The target is a DUF732 domain-containing protein from Mycobacteriaceae, possibly just one domain of it. An antibody Fv is modelled against a site made of helices and a short loop, with a mix of nonpolar, polar and charged side chains.

Target sequence: MDKIKMLMTILAGAGVALWTAGVATADDYMFLDEVRQKVGAPISAEHALKLGHVACDAIRDGVNSGLSFGSARAKADEAVGWAQQDMGLSMSMPDGMFLVEAAEHQLC

Starting antibody: VH: EVQLVQSGAEVKKPGESLKISCKGSGYSFTNYFIGWVRQMPGKGLEWMGIIFIEKSSIRYSPSFQGQVTISADKSITTAYLQWSSLKASDTAMYYCARIEVDDDKSPVHWGQGTLVTVSS VL: DIVMTQTPLSSPVTLGQPASISCRSSQSLVFGGSNTYFYWLQQRPGQPPRLLIYEVSNRASGVPDRFSGSGAGTDFTLKISRVEAEDVGVYYCMQFMFYRFTFGGGTKVEIK

Structure prediction before any mutation:
């Protein structure tokens, strides 16, 4: 079991609050698991979730404004890239690409 | 020495499928992008899409989304560009290009090109 | 998408004279504080593209020192100090930021 799954298992076993989050908690777990498998830079669960929501918001806003999905994803790639820099993270460009994919698969 | 060797020229008819390849050699396997670029006769360069080989992560140009499929087989260091149904307007030269993303230098290496001719 | 606007479209030059090619990106190409994902390519007649300059100003292996690149942010320049017959071809600027190649329209350098 990788460190992401072990950490989420420990948190889930420790807190009733995680169970009250229901489906949203399950989506967060699946997202964090995919991030930890694919993103090379160490990133906290808190930062990963913030970036995941940045990606989903950019995709949603792009699609709602009439962009194709590919164009909306390009906006998400850019938004995550700048957001991680503003947070002082050391993610590479490929890491941003992988995080956006994990968000699409699991959060959005 | 980094080398990208593309599959040979193709002559096809409209409606046929096609898969062309780009094989890399002379470098370590995993931390690079392969991009596909179209050049129509007498025209400039147009990017079609890219793949990050190690993770099979793909991005398409909006103009090519749904028109082609990009894939890779990392066990043989090969990327692919594929059409399910060719059109005469797909007649062009197709290049692959490699960008390594490690550290502070990002040189780009180009394949020799694959000429695809689609005619009735 | 990041748009690369390249000028001039054609650059006829006398042998031994300088040539200068400009490229403007629609957004900054600086990422991570120091990397600038901007490139110059040469395509001789009938050949694949060839990397000339990477990351604004670095000459690729085997590129003569008469080629130089400069610029910052969104405005970039390729200079050929003395054009030789072998320099005939089309020059493209290219960016690779946020997992996409985008190319300028090309500048044809030719001997007049």
């Amino acid at each position: 079991m990788d460190k992401i799954k072990m950490l989420m298992t420990i948190l889930a076993g420790a807190g009733v609050a995680l169970w009250t989050a229901g489906v949203a908690t399950a989506d967060d777990y699946m997202f964090l698991d995919e991030v930890r498998q694919k993103v090379g830079a160490p990133i906290s669960a808190e930062h990963a979730l913030k970036l995941g929501h940045v990606a989903c918001d950019a995709i949603r806003d792009g699609v709602n404004s009439g962009l194709s999905f590919g164009s909306a994803r390009a906006k998400a790639d850019e938004a995550v890239g700048w957001a991680q820099q503003d947070m002082g993270l050391s993610m590479s460009m490929p890491d941003g690409m992988f995080l956006v994919e994990a968000a699409e698969h699991q959060l959005c | 020495e980094v080398q990208l060797v593309q599959s040979g020229a193709e002559v096809k008819k409209p409606g046929e499928s096609l898969k062309i390849s780009c094989k890399g050699s002379g470098y370590s396997f995993t931390n690079y992008f392969i991009g596909w670029v179209r050049q129509m006769p007498g025209k400039g360069l147009e990017w079609m899409g890219i793949i990050f080989i190690e993770k099979s992560s793909i991005r398409y140009s909006p103009s090519f989304q749904g028109q082609v499929t990009i894939s890779a087989d990392k066990s043989i260091t090969t990327a692919y560009l594929q059409w399910s149904s060719l059109k005469a307007s797909d007649t062009a030269m197709y290049y692959c290009a490699r960008i390594e993303v490690d550290d502070d230098k990002s040189p780009v290496h180009w394949g020799q090109g694959t000429l695809v001719t689609v005619s009735s | 998408d990041i748009v690369m606007t390249q000028t001039p479209l054609s650059s006829p030059v006398t042998l031994g004279q300088p040539a200068s090619i400009s490229c403007r990106s629609s957004q900054s190409l600086v990422f991570g504080g120091s990397n600038t994902y901007f490139y110059w390519l040469q395509q001789r007649p009938g050949q694949p593209p060839r990397l000339l300059i990477y990351e604004v100003s670095n000459r690729a292996s085997g590129v003569p020192d008469r080629f130089s690149g400069s610029g910052a942010g969104t405005d970039f320049t390729l200079k050929i100090s003395r054009v030789e017959a072998e320099d005939v071809g089309v020059y493209y600027c290219m960016q690779f930021m946020f997992y996409r190649f985008t190319f300028g329209g090309g500048t044809k350098v030719e001997i007049k």

All structures and binding outcomes here are computed predictions, and none comes from an experiment. Residues are numbered sequentially along each chain, not by an antibody scheme, and antibody residues are marked heavy or light. Each trial starts from the working design, the best so far.

What happens with heavy p.Arg59Phe? This CDR-H2 arginine forms salt bridges with target Asp77 and Glu101 and hydrogen-bonds to the backbone of target Met97, but lies near the like-charged target Arg73.

Predicted binding is about the same, so the arginine stays. Phenylalanine rests against target Arg73, Met97 and Phe98. Nonpolar contact and relief from repulsion may offset the lost polar bonds.

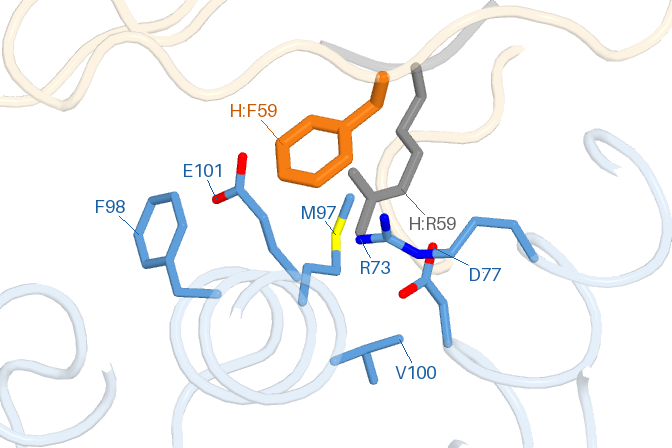
Heavy p.Arg59Phe, with the old side chain in gray, the new in orange, and target residues including Arg73, Asp77 and Glu101 in blue. The close-ups each come from a single predicted structure, whose polar contacts are dashed; the discussion ignores those that don't recur across predictions.

In CDR-L3, light Phe98 lies against target Glu78, Gly81 and Trp82. How does light p.Phe98Arg fare?

It underperforms badly in silico and is dropped. The antibody cannot be placed reliably, so its new contacts are unknown. Although a glutamate is nearby, this stretch of helix probably suits a flat, nonpolar ring better than a flexible, charged chain.

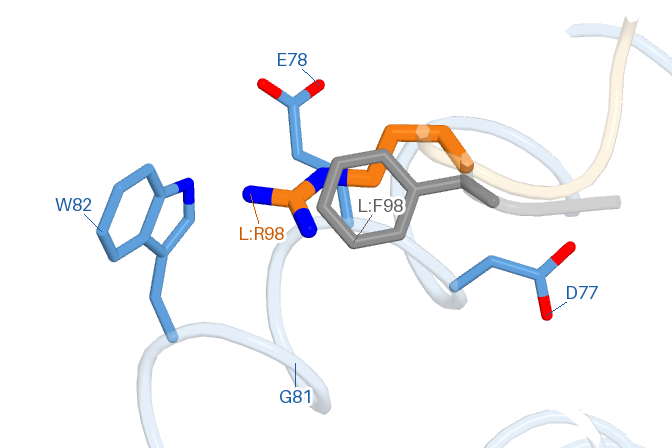
Light p.Phe98Arg with target Asp77, Glu78, Gly81 and Trp82.

Heavy Asp102, in CDR-H3, has no consistent contact with the target. What does heavy p.Asp102Thr do?

The variant performs on a par with the working design in silico and is not kept. Threonine finds no steady partner either, which may be why removing the charge matters little.

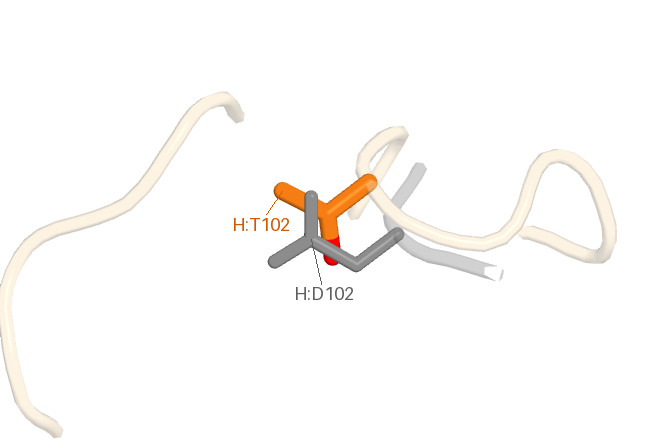
Heavy p.Asp102Thr, with no target residue near enough to draw.

What follows from combining heavy p.Phe52Arg with light p.Tyr37Arg? The CDR-H2 phenylalanine touches target Pro94 and Phe98, while the CDR-L1 tyrosine touches target Met93.

The pair is predicted to bind far more weakly and is discarded. No dependable model of the complex emerges. Burying charge against these nonpolar residues is probably costly, though the blame cannot be divided between the mutations.

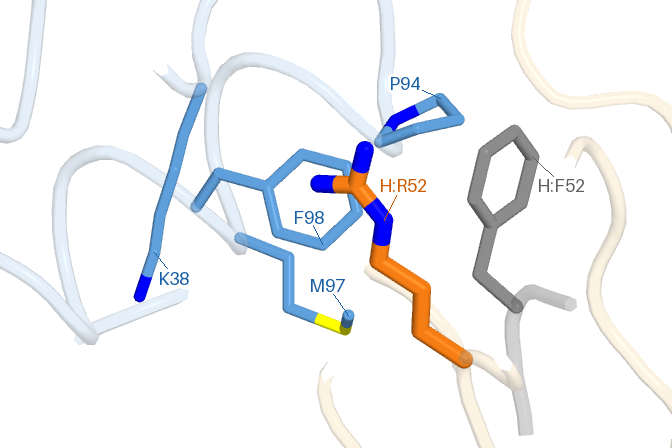
Heavy p.Phe52Arg with target Lys38, Pro94, Met97 and Phe98.

Heavy Ser57 in CDR-H2 sits against target Met97 and Phe98 and hydrogen-bonds to target Glu101. What is the effect of heavy p.Ser57Tyr?

Much weaker binding is predicted, and serine stays. The variant's position on the target is uncertain, but a plausible reading is that the ring crowds a tight space and cannot put its hydroxyl where serine does.

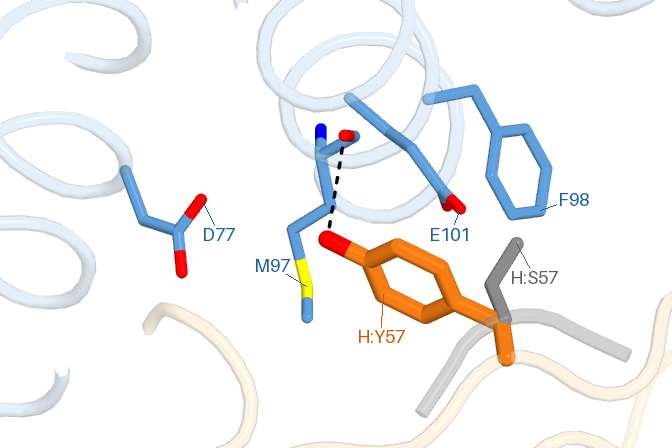
Heavy p.Ser57Tyr with target Met97, Phe98 and Glu101.

How does heavy p.Arg59Tyr do alongside light p.Tyr37Arg? The original heavy arginine pairs with target Asp77 and Glu101, and the original light tyrosine leans on target Met93.

This variant underperforms by a wide margin in silico and is set aside, with no trustworthy contacts to inspect. Since heavy position 59 tolerates phenylalanine, suspicion falls on the charge introduced beside target Met93, but neither mutation is tested alone.

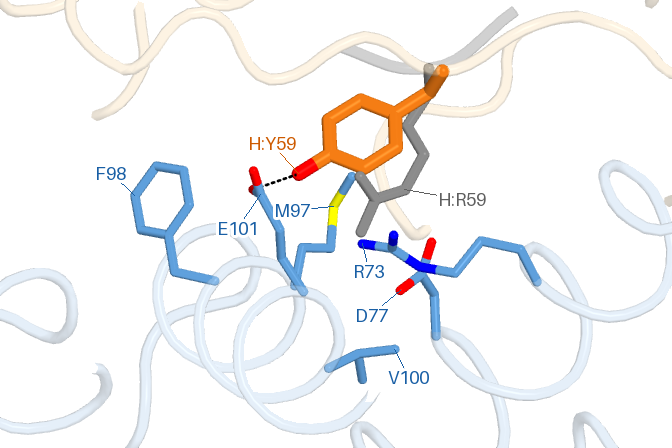
Heavy p.Arg59Tyr with target Arg73, Asp77, Met97 and Glu101.

What if light p.Tyr37Phe removes just the hydroxyl from the ring that touches target Met93?

Predicted binding hardly changes, and the working design keeps tyrosine. Phenylalanine meets the same methionine, suggesting that the ring supplies the contact and the hydroxyl adds little.

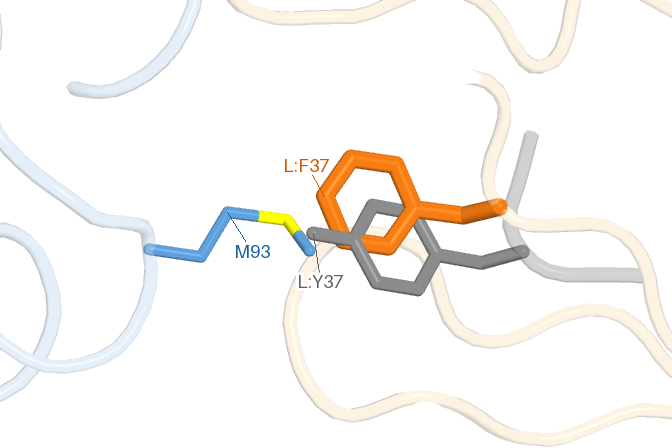
Light p.Tyr37Phe beside target Met93.

Heavy Arg59 bridges to target Asp77 and Glu101, while light Phe98 covers target Glu78, Gly81 and Trp82. What comes of heavy p.Arg59His with light p.Phe98Ile?

The combination is predicted to bind far more weakly and is rejected. It settles into no reliable pose. Histidine may be too short and too weakly charged to engage the acids, and branched isoleucine may fit the helix poorly; either or both could be responsible.

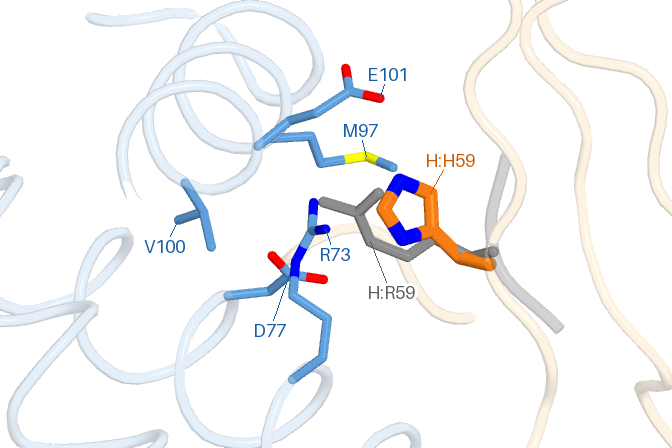
Heavy p.Arg59His with target Arg73, Asp77, Met97 and Glu101.

How do light p.Tyr37Val and light p.Phe98His fare together? They replace the ring on target Met93 and the ring on target Glu78, Gly81 and Trp82, respectively.

They underperform in silico and are not carried forward. Valine only grazes the methionine, histidine keeps the phenylalanine's partners, and light Phe31 loses touch with target Gly81. Reduced cover of the methionine is a likely cause, although histidine's polarity could contribute.

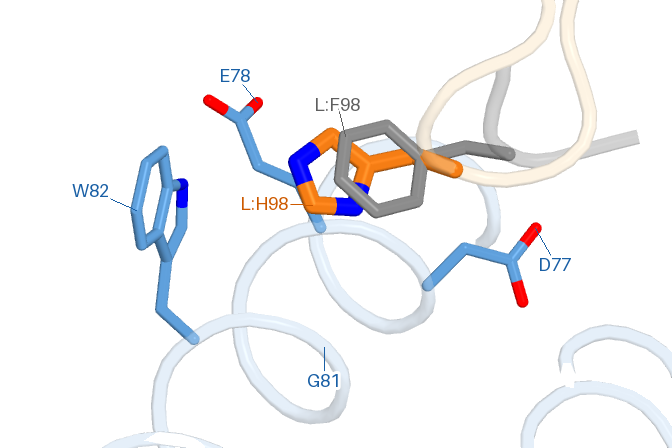
Light p.Phe98His with target Glu78, Gly81 and Trp82.

Light Tyr37 contacts target Met93, and light Arg100 in CDR-L3 forms a salt bridge with target Glu78. What results from light p.Tyr37Phe plus light p.Arg100Gly?

Modelled binding is far weaker, so the working design stands. There is no convincing pose. Because the phenylalanine mutation is neutral alone, glycine is the likely culprit, perhaps by removing the salt bridge or loosening the loop.

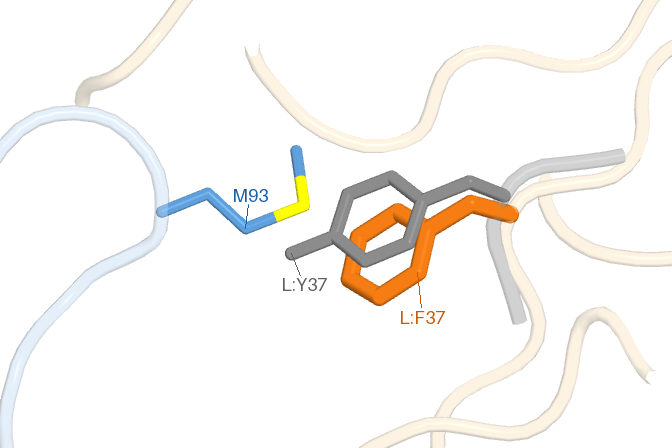
Light p.Tyr37Phe near target Met93, with the variant laid onto the earlier design's pose.

What about heavy p.Phe52Tyr with light p.Tyr99Leu? Heavy Phe52 touches target Pro94 and Phe98. Light Tyr99, in CDR-L3, contacts target Asp77, Met93 and Met97 and hydrogen-bonds to the backbone of those methionines.

The pair outperforms in silico and becomes the working design. Both new side chains keep their predecessors' packing partners, though leucine gives up the hydrogen bonds. It may fit between the methionines more comfortably, but the contacts do not explain the gain, and neither mutation can claim it alone.

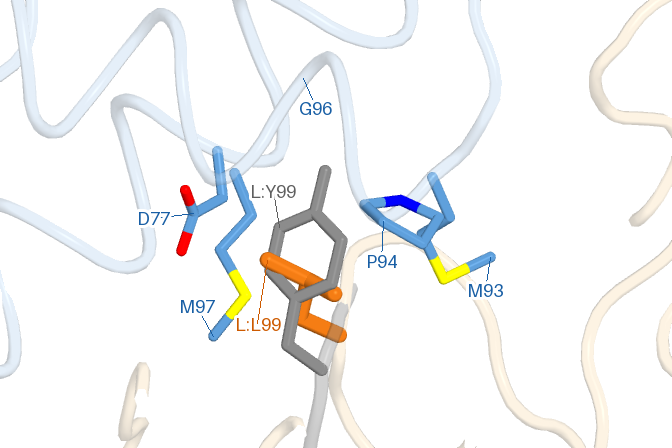
Light p.Tyr99Leu with target Asp77, Met93 and Met97.

In CDR-L1, light Gly32 now only brushes target Gln85, and light Asn35 has no steady partner on the target. What do light p.Gly32Asn and light p.Asn35Gln bring?

Tighter binding is predicted, and both join the working design. Light Asn32 hydrogen-bonds to target Gln84 and the backbone of target Met91, touches target Ser90, and bonds through its own backbone to target Gln85. Light Gln35 makes no steady contact. The asparagine's polar network is thus the likelier cause, though the trial does not isolate it.

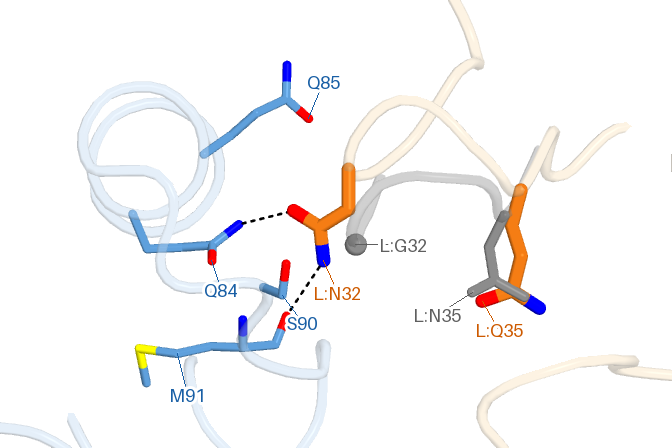
Light p.Gly32Asn and p.Asn35Gln with target Gln84, Gln85, Ser90 and Met91.

Next door, light Phe31 currently rests on target Ser92 and Met93. How does light p.Phe31Tyr compare?

It comes out about level in silico, so phenylalanine remains. Tyrosine touches target Gly81 and Met93 and hydrogen-bonds to target Gln84 and the backbone of target Met91. These bonds may merely repay the cost of taking the hydroxyl out of water.

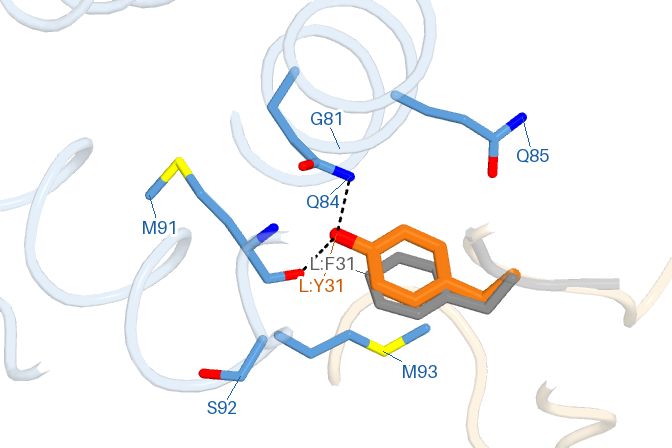
Light p.Phe31Tyr with target Gly81, Gln84, Met91 and Met93.

Heavy Lys55 in CDR-H2 lies against target Lys38 and Phe98. Where does heavy p.Lys55Phe lead?

The variant is predicted to bind more tightly and becomes the working design. Phenylalanine keeps the same neighbours, probably suiting the target's ring and the hydrocarbon stem of its lysine better than another positive side chain does. Elsewhere, light Met97 and light Phe98 gain contact with target Met93, while heavy Tyr52 loses target Pro94.

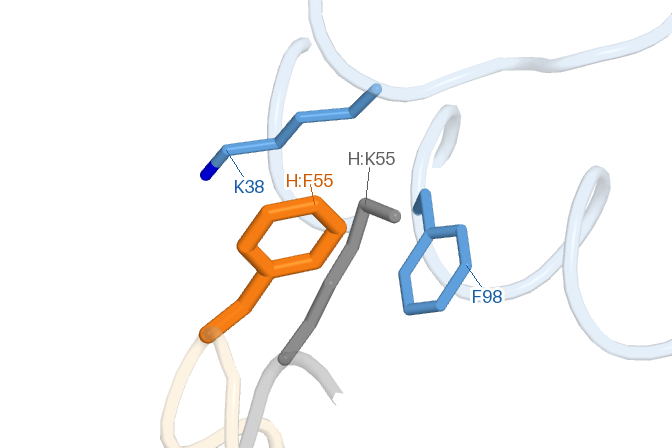
Heavy p.Lys55Phe with target Lys38 and Phe98.

With light Phe31 now against target Gly81 and Met93, what does light p.Phe31Tyr do in this background?

Predicted binding is again essentially unchanged, and the mutation is left out. Tyrosine retains that packing and hydrogen-bonds to target Gln84 and the backbone of target Gly81, apparently gaining no more than it gives up in bonds to water.

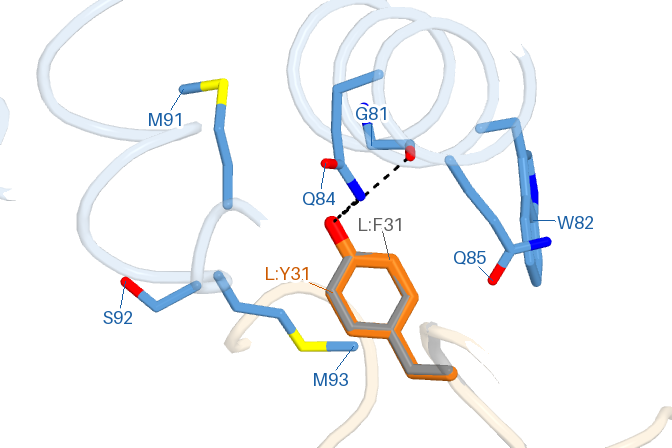
Light p.Phe31Tyr with target Gly81, Gln84 and Met93.

Light Tyr37 still touches target Met93. How does the present working design respond to light p.Tyr37Phe?

The two perform alike in silico, and tyrosine is retained. The methionine contact persists, again suggesting that the ring is what counts.

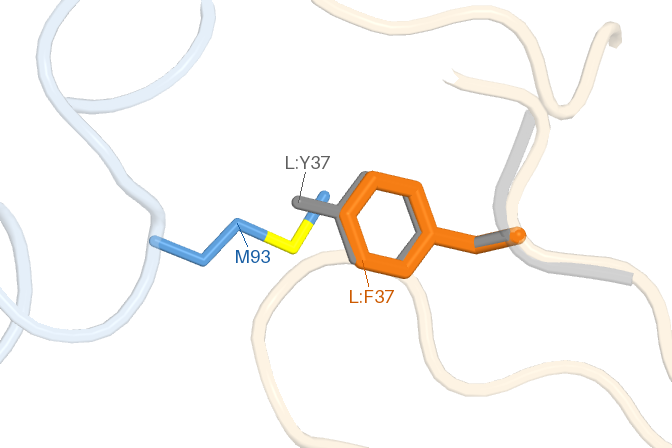
Light p.Tyr37Phe with target Met93.

The best design overall carries heavy p.Phe52Tyr and p.Lys55Phe with light p.Gly32Asn, p.Asn35Gln and p.Tyr99Leu. It is predicted to bind far more tightly than the starting antibody, and its interface is modelled with confidence.

Final antibody: VH: EVQLVQSGAEVKKPGESLKISCKGSGYSFTNYFIGWVRQMPGKGLEWMGIIYIEFSSIRYSPSFQGQVTISADKSITTAYLQWSSLKASDTAMYYCARIEVDDDKSPVHWGQGTLVTVSS VL: DIVMTQTPLSSPVTLGQPASISCRSSQSLVFNGSQTYFYWLQQRPGQPPRLLIYEVSNRASGVPDRFSGSGAGTDFTLKISRVEAEDVGVYYCMQFMFLRFTFGGGTKVEIK

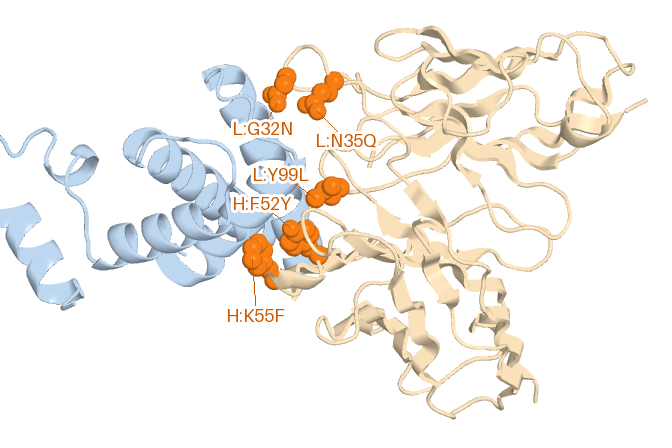
The whole final complex, with the target pale blue, the antibody pale orange, and side chains that differ from the start as orange spheres.

The predictions favor nonpolar cover for target Met93, Pro94, Met97 and Phe98. Heavy Phe33, Tyr52, Phe55 and Val101 supply part of it, and the light chain adds Leu99 and rings at positions 31 and 37, where phenylalanine and tyrosine serve about equally. Light Met97 and Phe98 extend that cover to target Trp82.

Among polar contacts, the predictions favor a small hydrogen-bonding residue at heavy 57 facing target Glu101 and, probably, asparagine at light 32 reaching target Gln84 and the nearby loop. Heavy 59 accepts either arginine or phenylalanine. Light Arg100 appears worth keeping, although in the final model it touches target Ala74 instead of pairing with target Glu78.

They disfavor a bulky ring at heavy 57 and arginine at light 98. Less certainly, since the evidence comes from paired mutations, they also disfavor arginine at heavy 52, arginine or valine at light 37, and glycine at light 100.